Scientist: What surface does this 64-residue minibinder cover? Its target is a thioredoxin domain-containing protein from sulfur-oxidizing symbionts.

Target: MMRCFSIALVALLLLSCSNTTPYPALQLSTYEGESIELDQNTPLTLLYFFSMSNPVSIGELYKLHKNILDEEIDIIAIAIQVDRPPNVAIIQRKLLIPIVIDNDNRISPEFGGMQLTPAIKLIKTGNVLYSDDGSIDYEVLNELIANNK

Starting binder: VRRRRRRRRLLRLLEELLAQKITQVFNQISDDDDGDDDDEEIIDRLFEILDKYVENRDRLEKLR

A model of the two together, with the target as the first chain:
């Protein structure tokens, strides 16, 4: 009798261990002046953090652009360490991904922070669902995108 | 073990090449050059470099 209750209790605790990180309501501005709101109504969105001082992270942004299977997901790139803003415009024009300049890296802490670029935050409706930095696992990322619509 | 070590060495070389070429391109695009045709050619070179990087990166990942 009590074993079914104990199994249900352990399963409930395991669900609690899959904690998501909440993020606050934010209003961002892209390099070209577009306003982006991230809040409790934000659909599934991929935040990609990269450094203009790290050319590998630029290459990985391009790879991400080519490898995300779901064409309907919103992608927002966040560039840190931008010493020449016109270089961001070149990237944004060809990739057609909105790019936010955040030289002081003030945005990533709102989503749980990062240790390395490149970094991603997969977010939905006020929560960070997945974080990764350094070497991004696109197989895992695409699976999470598909499972969370 | 030897295949994993070679793959990591090839990856580092690919990344070093990418960094060198992107830095060269951004140095060429430095501010307010009135040669618009030259700027467009330099921008096209950037995305050619990025295309090659992705292609070579994908090849290395398949070598598992």
């Amino acid at each position: 009798m009590m074993r079914c209750f104990s199994i249900a209790l352990v399963a409930l605790l395991l669900l609690s261990c899959s904690n998501t990180t909440p993020y606050p309501a934010l209003q961002l501005s892209t390099y070209e002046g577009e306003s982006i709101e991230l809040d409790q109504n934000t659909p599934l969105t991929l935040l990609y953090f990269f450094s203009m001082s790290n050319p590998v992270s630029i290459g990985e942004l391009y790879k991400l652009h080519k490898n995300i299977l779901d064409e309907e997901i919103d992608i927002i790139a966040i560039a840190i360490q931008v010493d020449r803003p016109p270089n961001v415009a070149i990237i944004q024009r060809k990739l057609l991904i909105p790019i936010v300049i955040d030289n002081d890296n003030r945005i990533s802490p709102e989503f749980g922070g990062m240790q390395l670029t490149p970094a991603i935050k997969l977010i939905k409706t006020g929560n960070v669902l997945y974080s990764d930095d350094g070497s991004i696992d696109y197989e895992v990322l695409n699976e999470l995108i598909a499972n969370n619509k | 073990v030897r295949r994993r070590r070679r793959r990591r060495r090839l990856l580092r070389l690919l990344e070093e090449l990418l960094a060198q070429k992107i830095t060269q391109v951004f140095n060429q695009i430095s501010d307010d050059d009135d040669g618009d045709d030259d700027d467009e050619e330099i921008i096209d070179r950037l995305f050619e470099i990025l295309d090659k990087y992705v292609e070579n990166r994908d090849r290395l990942e398949k070598l598992r």

Colleague: A mostly helical one. The target offers greasy surface at Met52, Pro55, Val56, Ile58, Tyr62, Ile90 and Ile91, alongside charges at Glu60, Lys63, Lys66 and Lys94. Two binder helices lie across it. All the structures and binding outcomes here are computed predictions, not measurements.

Scientist: The first round is Ile22→Val + Leu50→Phe. Binder Ile22 rests on target Pro55 and Ile58, and binder Leu50 on target Tyr62. With both mutations, would predicted binding get stronger?

Colleague: No, it would weaken greatly. No reliable bound arrangement emerges, and with one side chain shrinking while another grows, this round cannot say which is responsible.

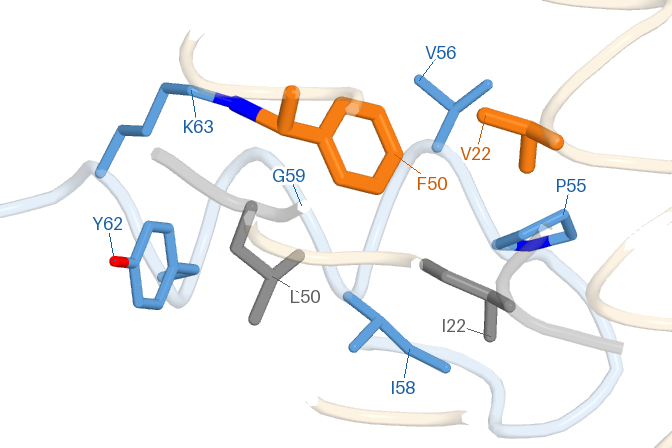
Ile22→Val + Leu50→Phe near target Pro55, Ile58 and Tyr62, with old side chains gray, new ones orange and target residues blue. Throughout, dashed lines are the polar contacts of just the one model drawn; some don't hold up in repeat predictions, and the text doesn't count them.

Scientist: Binder Phe26, on the first helix, nestles against target Met52, Ile58 and Asn87. Tell me whether Phe26→Ala affects binding.

Colleague: It seems to: predicted binding weakens sharply, and the binder's placement becomes uncertain. Alanine's methyl group probably leaves empty the space that the ring fills.

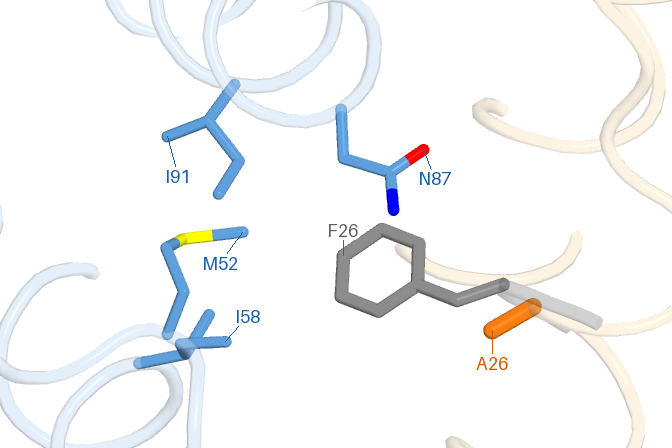
Phe26→Ala beside target Met52, Ile58, Asn87 and Ile91.

Scientist: On the second helix, binder Ile43 leans on target Ile90. Does Ile43→Phe tighten or loosen the modelled complex?

Colleague: It loosens it severely, leaving no dependable contacts to inspect. Both side chains are hydrophobic, so the likely trouble is fitting a longer, rigid ring into this spot.

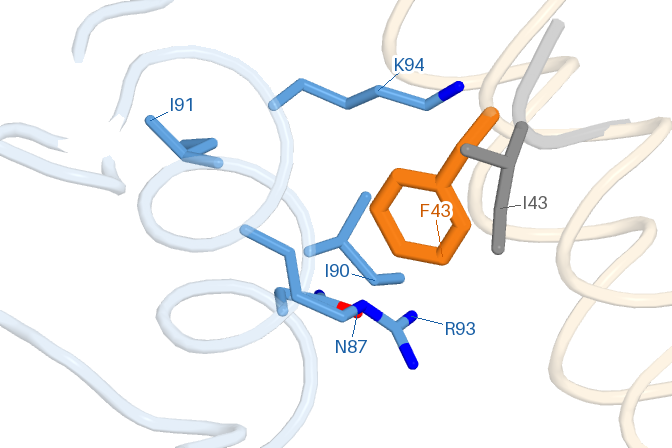
Ile43→Phe with target Ile90, Ile91, Arg93 and Lys94.

Scientist: Leu50→Glu changes the binder leucine that lies against target Tyr62. Would this variant bind less well than the running best?

Colleague: Yes, far less well in the prediction, which cannot settle on a docking position. Pressing a carboxylate against the aromatic ring would plausibly cost it water while sacrificing hydrophobic contact.

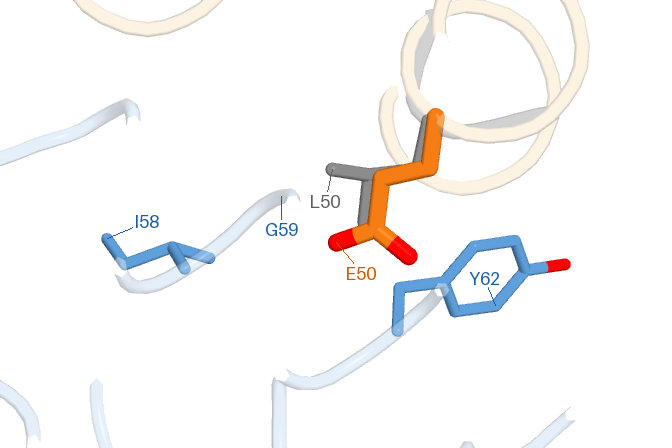
Leu50→Glu near target Ile58, Gly59 and Tyr62.

Scientist: Binder Leu46 only grazes target Ile90. How does Leu46→Val alter the interaction?

Colleague: The predicted interaction is greatly diminished, with no trustworthy complex. So slight a contact doesn't explain that. Valine favors helices less than leucine does, so the binder's own structure may suffer.

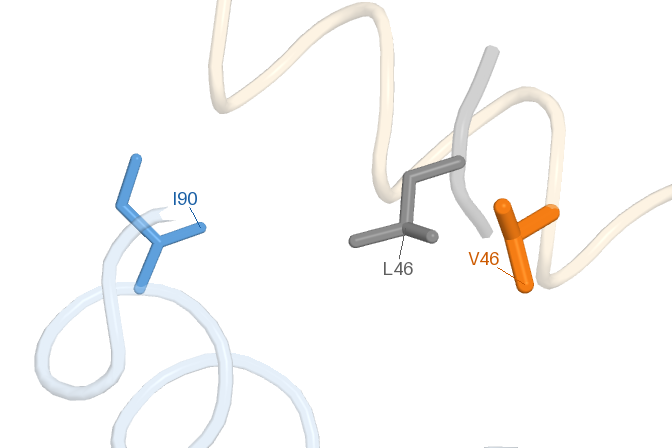
Leu46→Val beside target Ile90.

Scientist: Now Ile22→Val alone, shortening the binder residue that touches target Pro55 and Ile58. Is predicted binding up, down or flat?

Colleague: Up, and this becomes the running best. Val22 keeps target Pro55 but gives up Ile58. A lost contact doesn't itself explain a gain, though a smaller side chain may let the helix seat more comfortably. This points to Leu50→Phe as the likely problem in the first round.

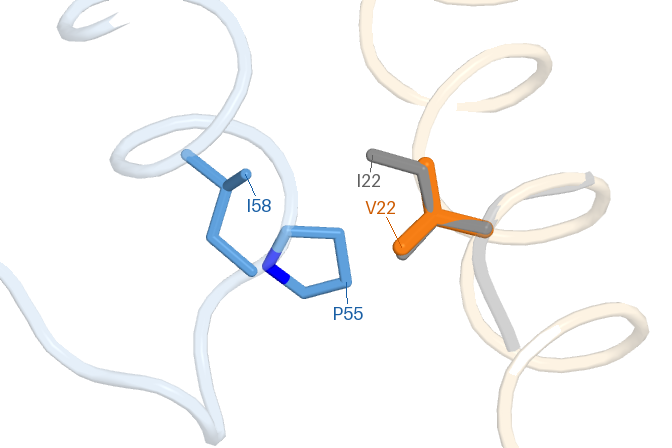
Ile22→Val with target Pro55 and Ile58.

Scientist: Binder Tyr53 covers target Gly59 and Glu60, hydrogen bonding to the latter. If the binder carried Tyr53→Arg, would binding strengthen?

Colleague: No, it is predicted to weaken drastically, with no clear binding position. Arginine could in principle pair with the glutamate, but it probably cannot replace a flat ring lying over the glycine.

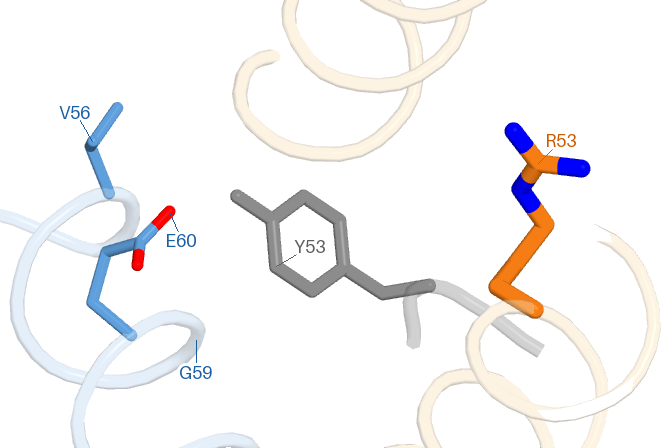
Tyr53→Arg near target Val56, Gly59 and Glu60.

Scientist: Take Ile43→Val + Asp51→Tyr. Binder Ile43 touches target Ile90. Binder Asp51 contacts and hydrogen bonds to target Tyr62, and forms a salt bridge with target Lys66. Does the pair affect binding?

Colleague: It doesn't appear to in the prediction, so neither mutation is kept. The binder shifts, with Val43 meeting target Ile90 and Lys94, and Tyr51 meeting target Tyr62, Lys63 and Lys66. Binder Asn27 gains a hydrogen bond to target Asn87, but binder Phe26 leaves target Met52 and binder Leu50 leaves target Tyr62. Gains and losses may roughly cancel.

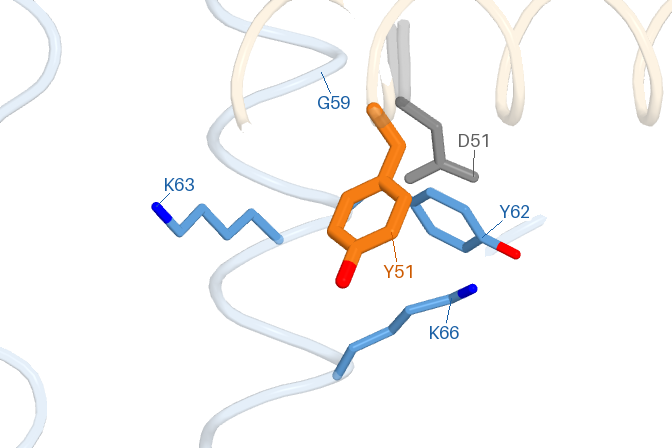
Asp51→Tyr beside target Tyr62, Lys63 and Lys66.

Scientist: Phe26→Tyr adds a hydroxyl to the binder ring that sits against target Met52, Ile58 and Asn87. Is the modelled complex tighter or looser?

Colleague: Much looser, and its geometry is unreliable. The hydroxyl may crowd the site or be buried without a partner. Together with the alanine result, this suggests a close fit around phenylalanine.

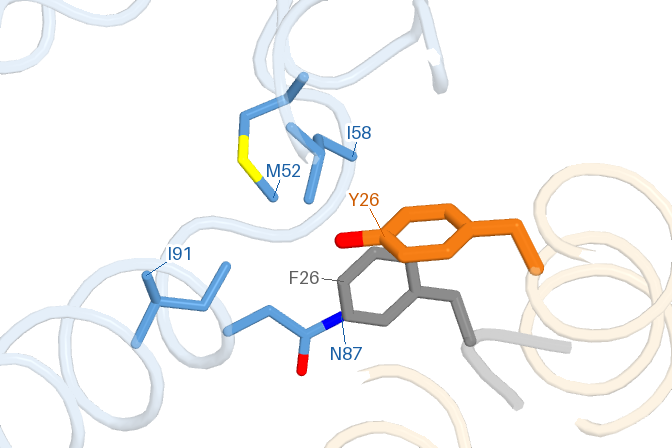
Phe26→Tyr among target Met52, Ile58, Asn87 and Ile91.

Scientist: Back to binder Leu50, against target Tyr62. Would Leu50→Met bind less well than the running best?

Colleague: Yes, it is expected to bind far less well, and it finds no convincing seat. Methionine is greasy too, but unbranched and more flexible, so leucine's shape seems to matter as well as its hydrophobicity.

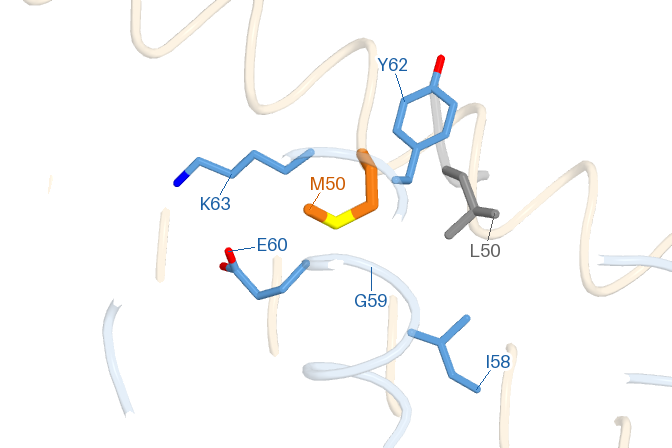
Leu50→Met near target Ile58, Gly59 and Tyr62.

Scientist: Binder Ala19 sits on target Pro55. How does Ala19→Ser alter the interaction?

Colleague: The computed interaction is enhanced, and Ser19 joins Val22 in the running best. Serine touches the same proline, so the contacts don't explain the gain. A small hydroxyl group may simply suit a partly exposed position.

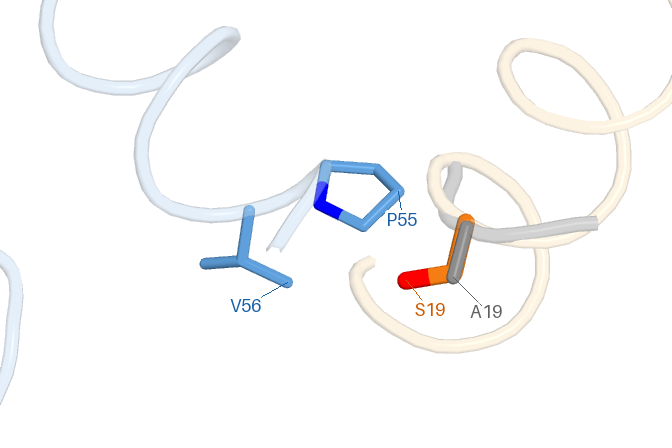
Ala19→Ser beside target Pro55 and Val56.

Scientist: Next is Glu15→Ala + Ser19→Asp. Binder Glu15 lies against target Val56, and binder Ser19 against target Pro55. Up, down or flat?

Colleague: Predicted binding goes steeply down, with no well-defined complex. Alanine may be too short to reach the valine, or aspartate's charge may sit badly beside the proline. The two effects can't be separated here.

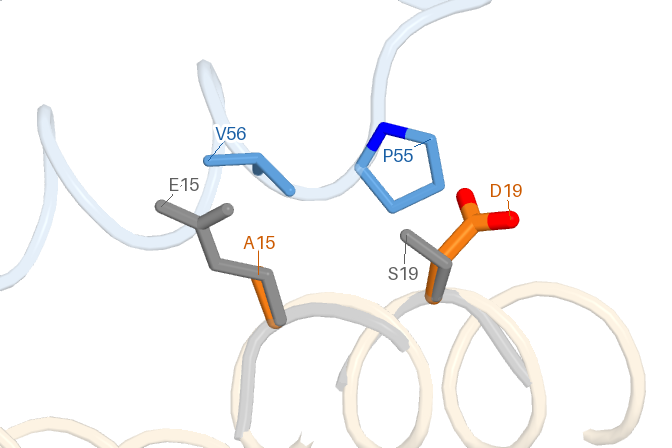
Glu15→Ala + Ser19→Asp with target Pro55 and Val56.

Scientist: Binder Glu15 contacts target Val56, while binder Leu46 just brushes target Ile90. With Glu15→Leu + Leu46→Pro, would binding get stronger?

Colleague: No, predicted binding would be much weaker, and the binder can't be placed with any certainty. Proline inside a helix removes a backbone hydrogen bond, which makes it a natural suspect, but neither mutation is tested alone.

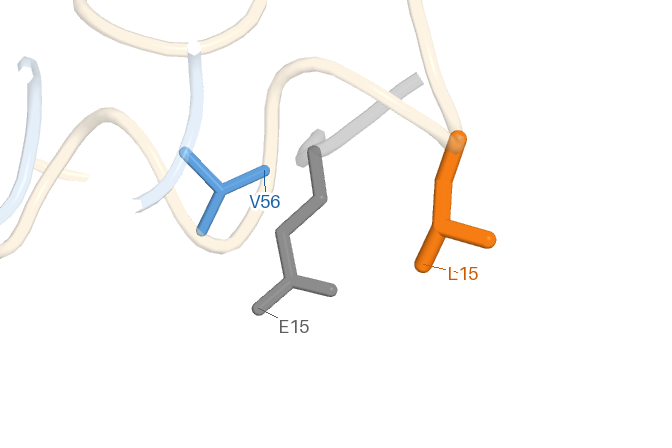
Glu15→Leu beside target Val56.

Scientist: Binder Ser19 touches target Pro55, and binder Ile29 rests on target Ile90. Tell me whether Ser19→Thr + Ile29→Leu affects binding.

Colleague: It seems to: predicted binding improves, and both enter the running best. Thr19 stays on the proline, while Leu29 only skims target Asn87 and Ile90. Binder Phe47 trades target Ile91 for Arg93, binder Asp44 loses its salt bridge to target Lys94, and binder Asp51 no longer presses on target Tyr62. Those changes don't readily explain the gain. Threonine's extra methyl or leucine's preference for helices could help, but neither can take the credit alone.

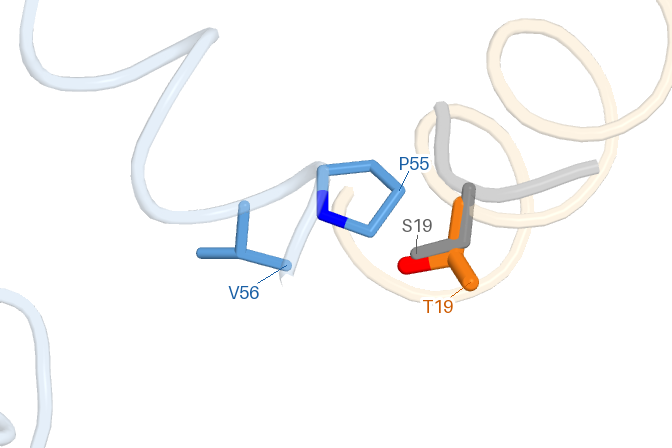
Ser19→Thr near target Pro55 and Val56.

Scientist: Binder Leu18 now lies on target Pro55, and binder Tyr53 still covers target Gly59 and hydrogen bonds to Glu60. Does Leu18→Val + Tyr53→Ile tighten or loosen the modelled complex?

Colleague: It loosens it. The binder moves, Val18 makes no lasting contact, and Ile53 scarcely reaches target Pro55 and Val56. Binder Asn27 picks up target Arg84 and Asn87, but binder Glu15 loses target Val56. Both replacements are smaller, and isoleucine lacks a hydroxyl, so lost reach and the lost hydrogen bond are plausible causes.

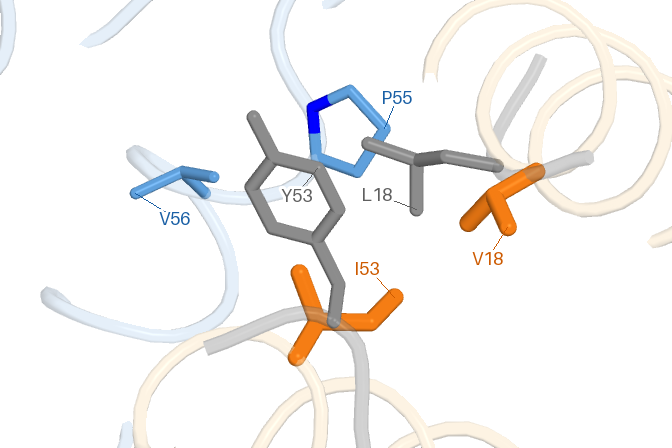
Leu18→Val + Tyr53→Ile with target Pro55 and Val56.

Scientist: Leu18→Tyr puts a ring in place of that same binder leucine on target Pro55. Would it bind less well than the running best?

Colleague: Yes, far less well, as modelled. Tyr18 has no consistent hold on the target, and the binder slides. Its Thr19 moves from target Pro55 to Val56, and its Glu15 ends up near target Glu60. The ring probably cannot use leucine's seat, and the neighboring negative charges may add a penalty.

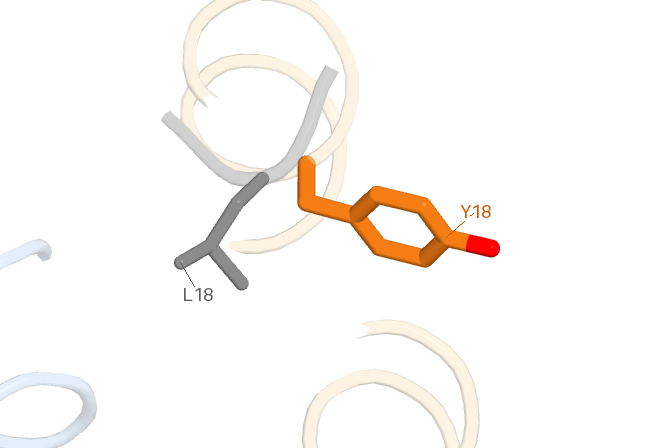
Leu18→Tyr, with no target residue near enough to be drawn.

Scientist: Binder Ser30 touches and hydrogen bonds to target Arg84, and binder Leu50 meets target Tyr62. How does Ser30→Ala + Leu50→Phe alter the interaction?

Colleague: The predicted interaction is heavily diminished, with no credible bound structure. Alanine cannot make serine's side-chain hydrogen bond, but Phe50 is already under suspicion, so this doesn't establish what that bond is worth.

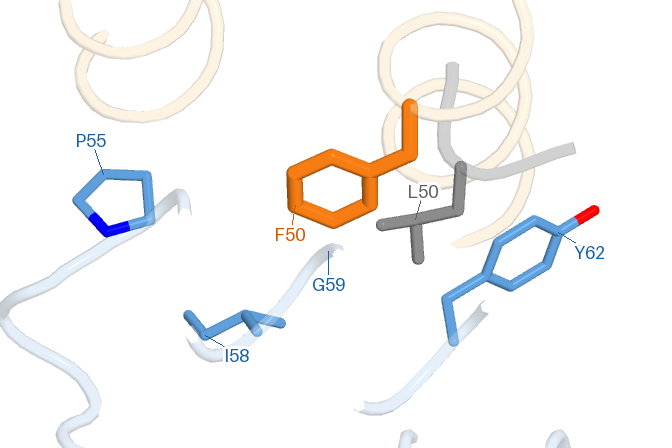
Leu50→Phe near target Pro55, Ile58, Gly59 and Tyr62.

Scientist: Glu15→Gln + Asp58→Asn turns two binder acids into amides. Glu15 rests on target Val56, and Asp58 hydrogen bonds to target Asn67. Up, down or flat?

Colleague: Far down in the prediction, and where the binder sits is unclear. The shapes hardly change, so charge or hydrogen bonding probably matters, perhaps near the target's lysines or within the arginine-rich binder. Either mutation could be responsible.

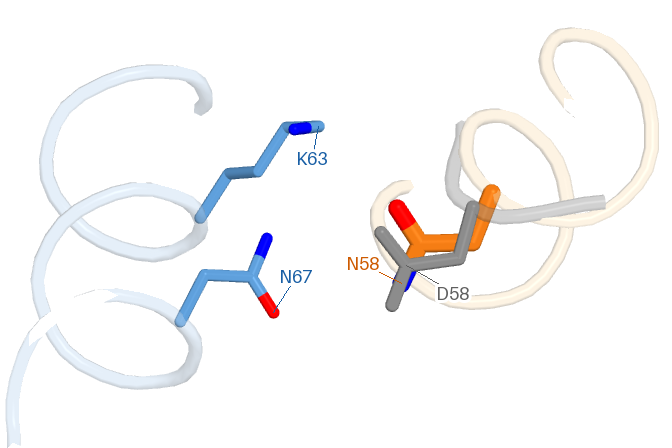
Asp58→Asn beside target Lys63 and Asn67.

Scientist: Suppose the binder carried only Leu50→Phe, at its contact with target Tyr62. Would binding get stronger?

Colleague: No, it is predicted to weaken greatly. Phe50 touches target Gly59 as well as Tyr62, but the binder is displaced. Despite new contacts elsewhere, its Glu15, Thr19 and Phe26 lose target Val56, Pro55 and Met52, respectively. The larger ring seems to pry the binder out of position, which could also account for both earlier pairs containing it.

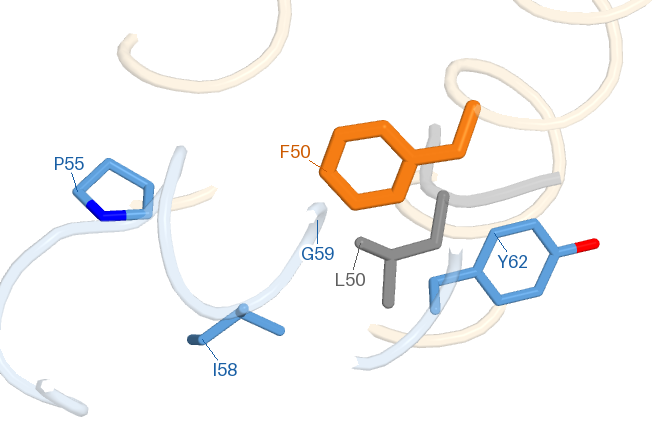
Leu50→Phe with target Pro55, Ile58, Gly59 and Tyr62.

Scientist: Which design comes out best overall?

Colleague: The one carrying Ala19→Thr + Ile22→Val + Ile29→Leu relative to the start. It is predicted to bind far better than the starting binder, with a confidently modelled interface.

Its sequence: VRRRRRRRRLLRLLEELLTQKVTQVFNQLSDDDDGDDDDEEIIDRLFEILDKYVENRDRLEKLR

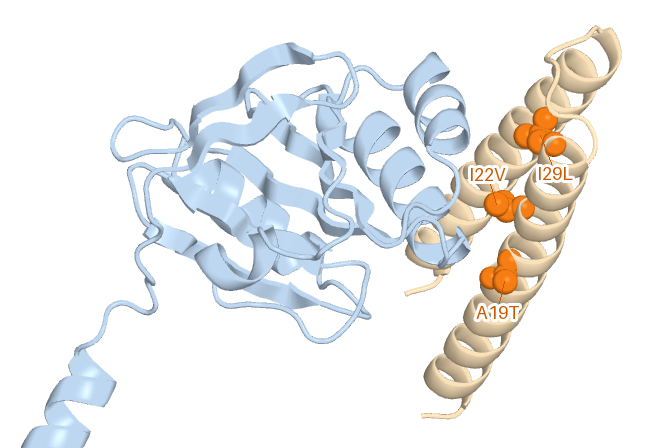
The whole final complex, with the target pale blue, the binder pale orange and side chains that differ from the start as orange spheres.

Scientist: So what does this target want from a binder?

Colleague: The predictions favor a closely fitted hydrophobic center. That means binder Phe26 against target Met52, Ile58, Asn87 and Ile91, binder Leu50 on target Tyr62, and binder Tyr53 over target Gly59 with a hydrogen bond to Glu60. A branched aliphatic residue at binder position 43 suits target Ile90. Binder Phe47 spans target Tyr62, Ile90, Arg93 and Lys94, though it is never varied.

Around target Pro55, they favor modest side chains: leucine at binder position 18, serine or threonine at 19, and valine at 22.

Polar partners surround that center. Binder Glu40, Asp51, Arg57 and Arg64 form salt bridges with target Arg93, Lys66, Glu60 and Glu139, respectively, while binder Ser30 and Asp58 hydrogen bond to target Arg84 and Asn67. None of these is tested alone.

In the binder, the predictions argue against aromatic rings at 18, 43 or 50, glutamate or methionine at 50, alanine or tyrosine at 26, arginine at 53, and neutralizing Glu15 and Asp58 together. They also favor keeping binder Leu46, even though it hardly reaches the target.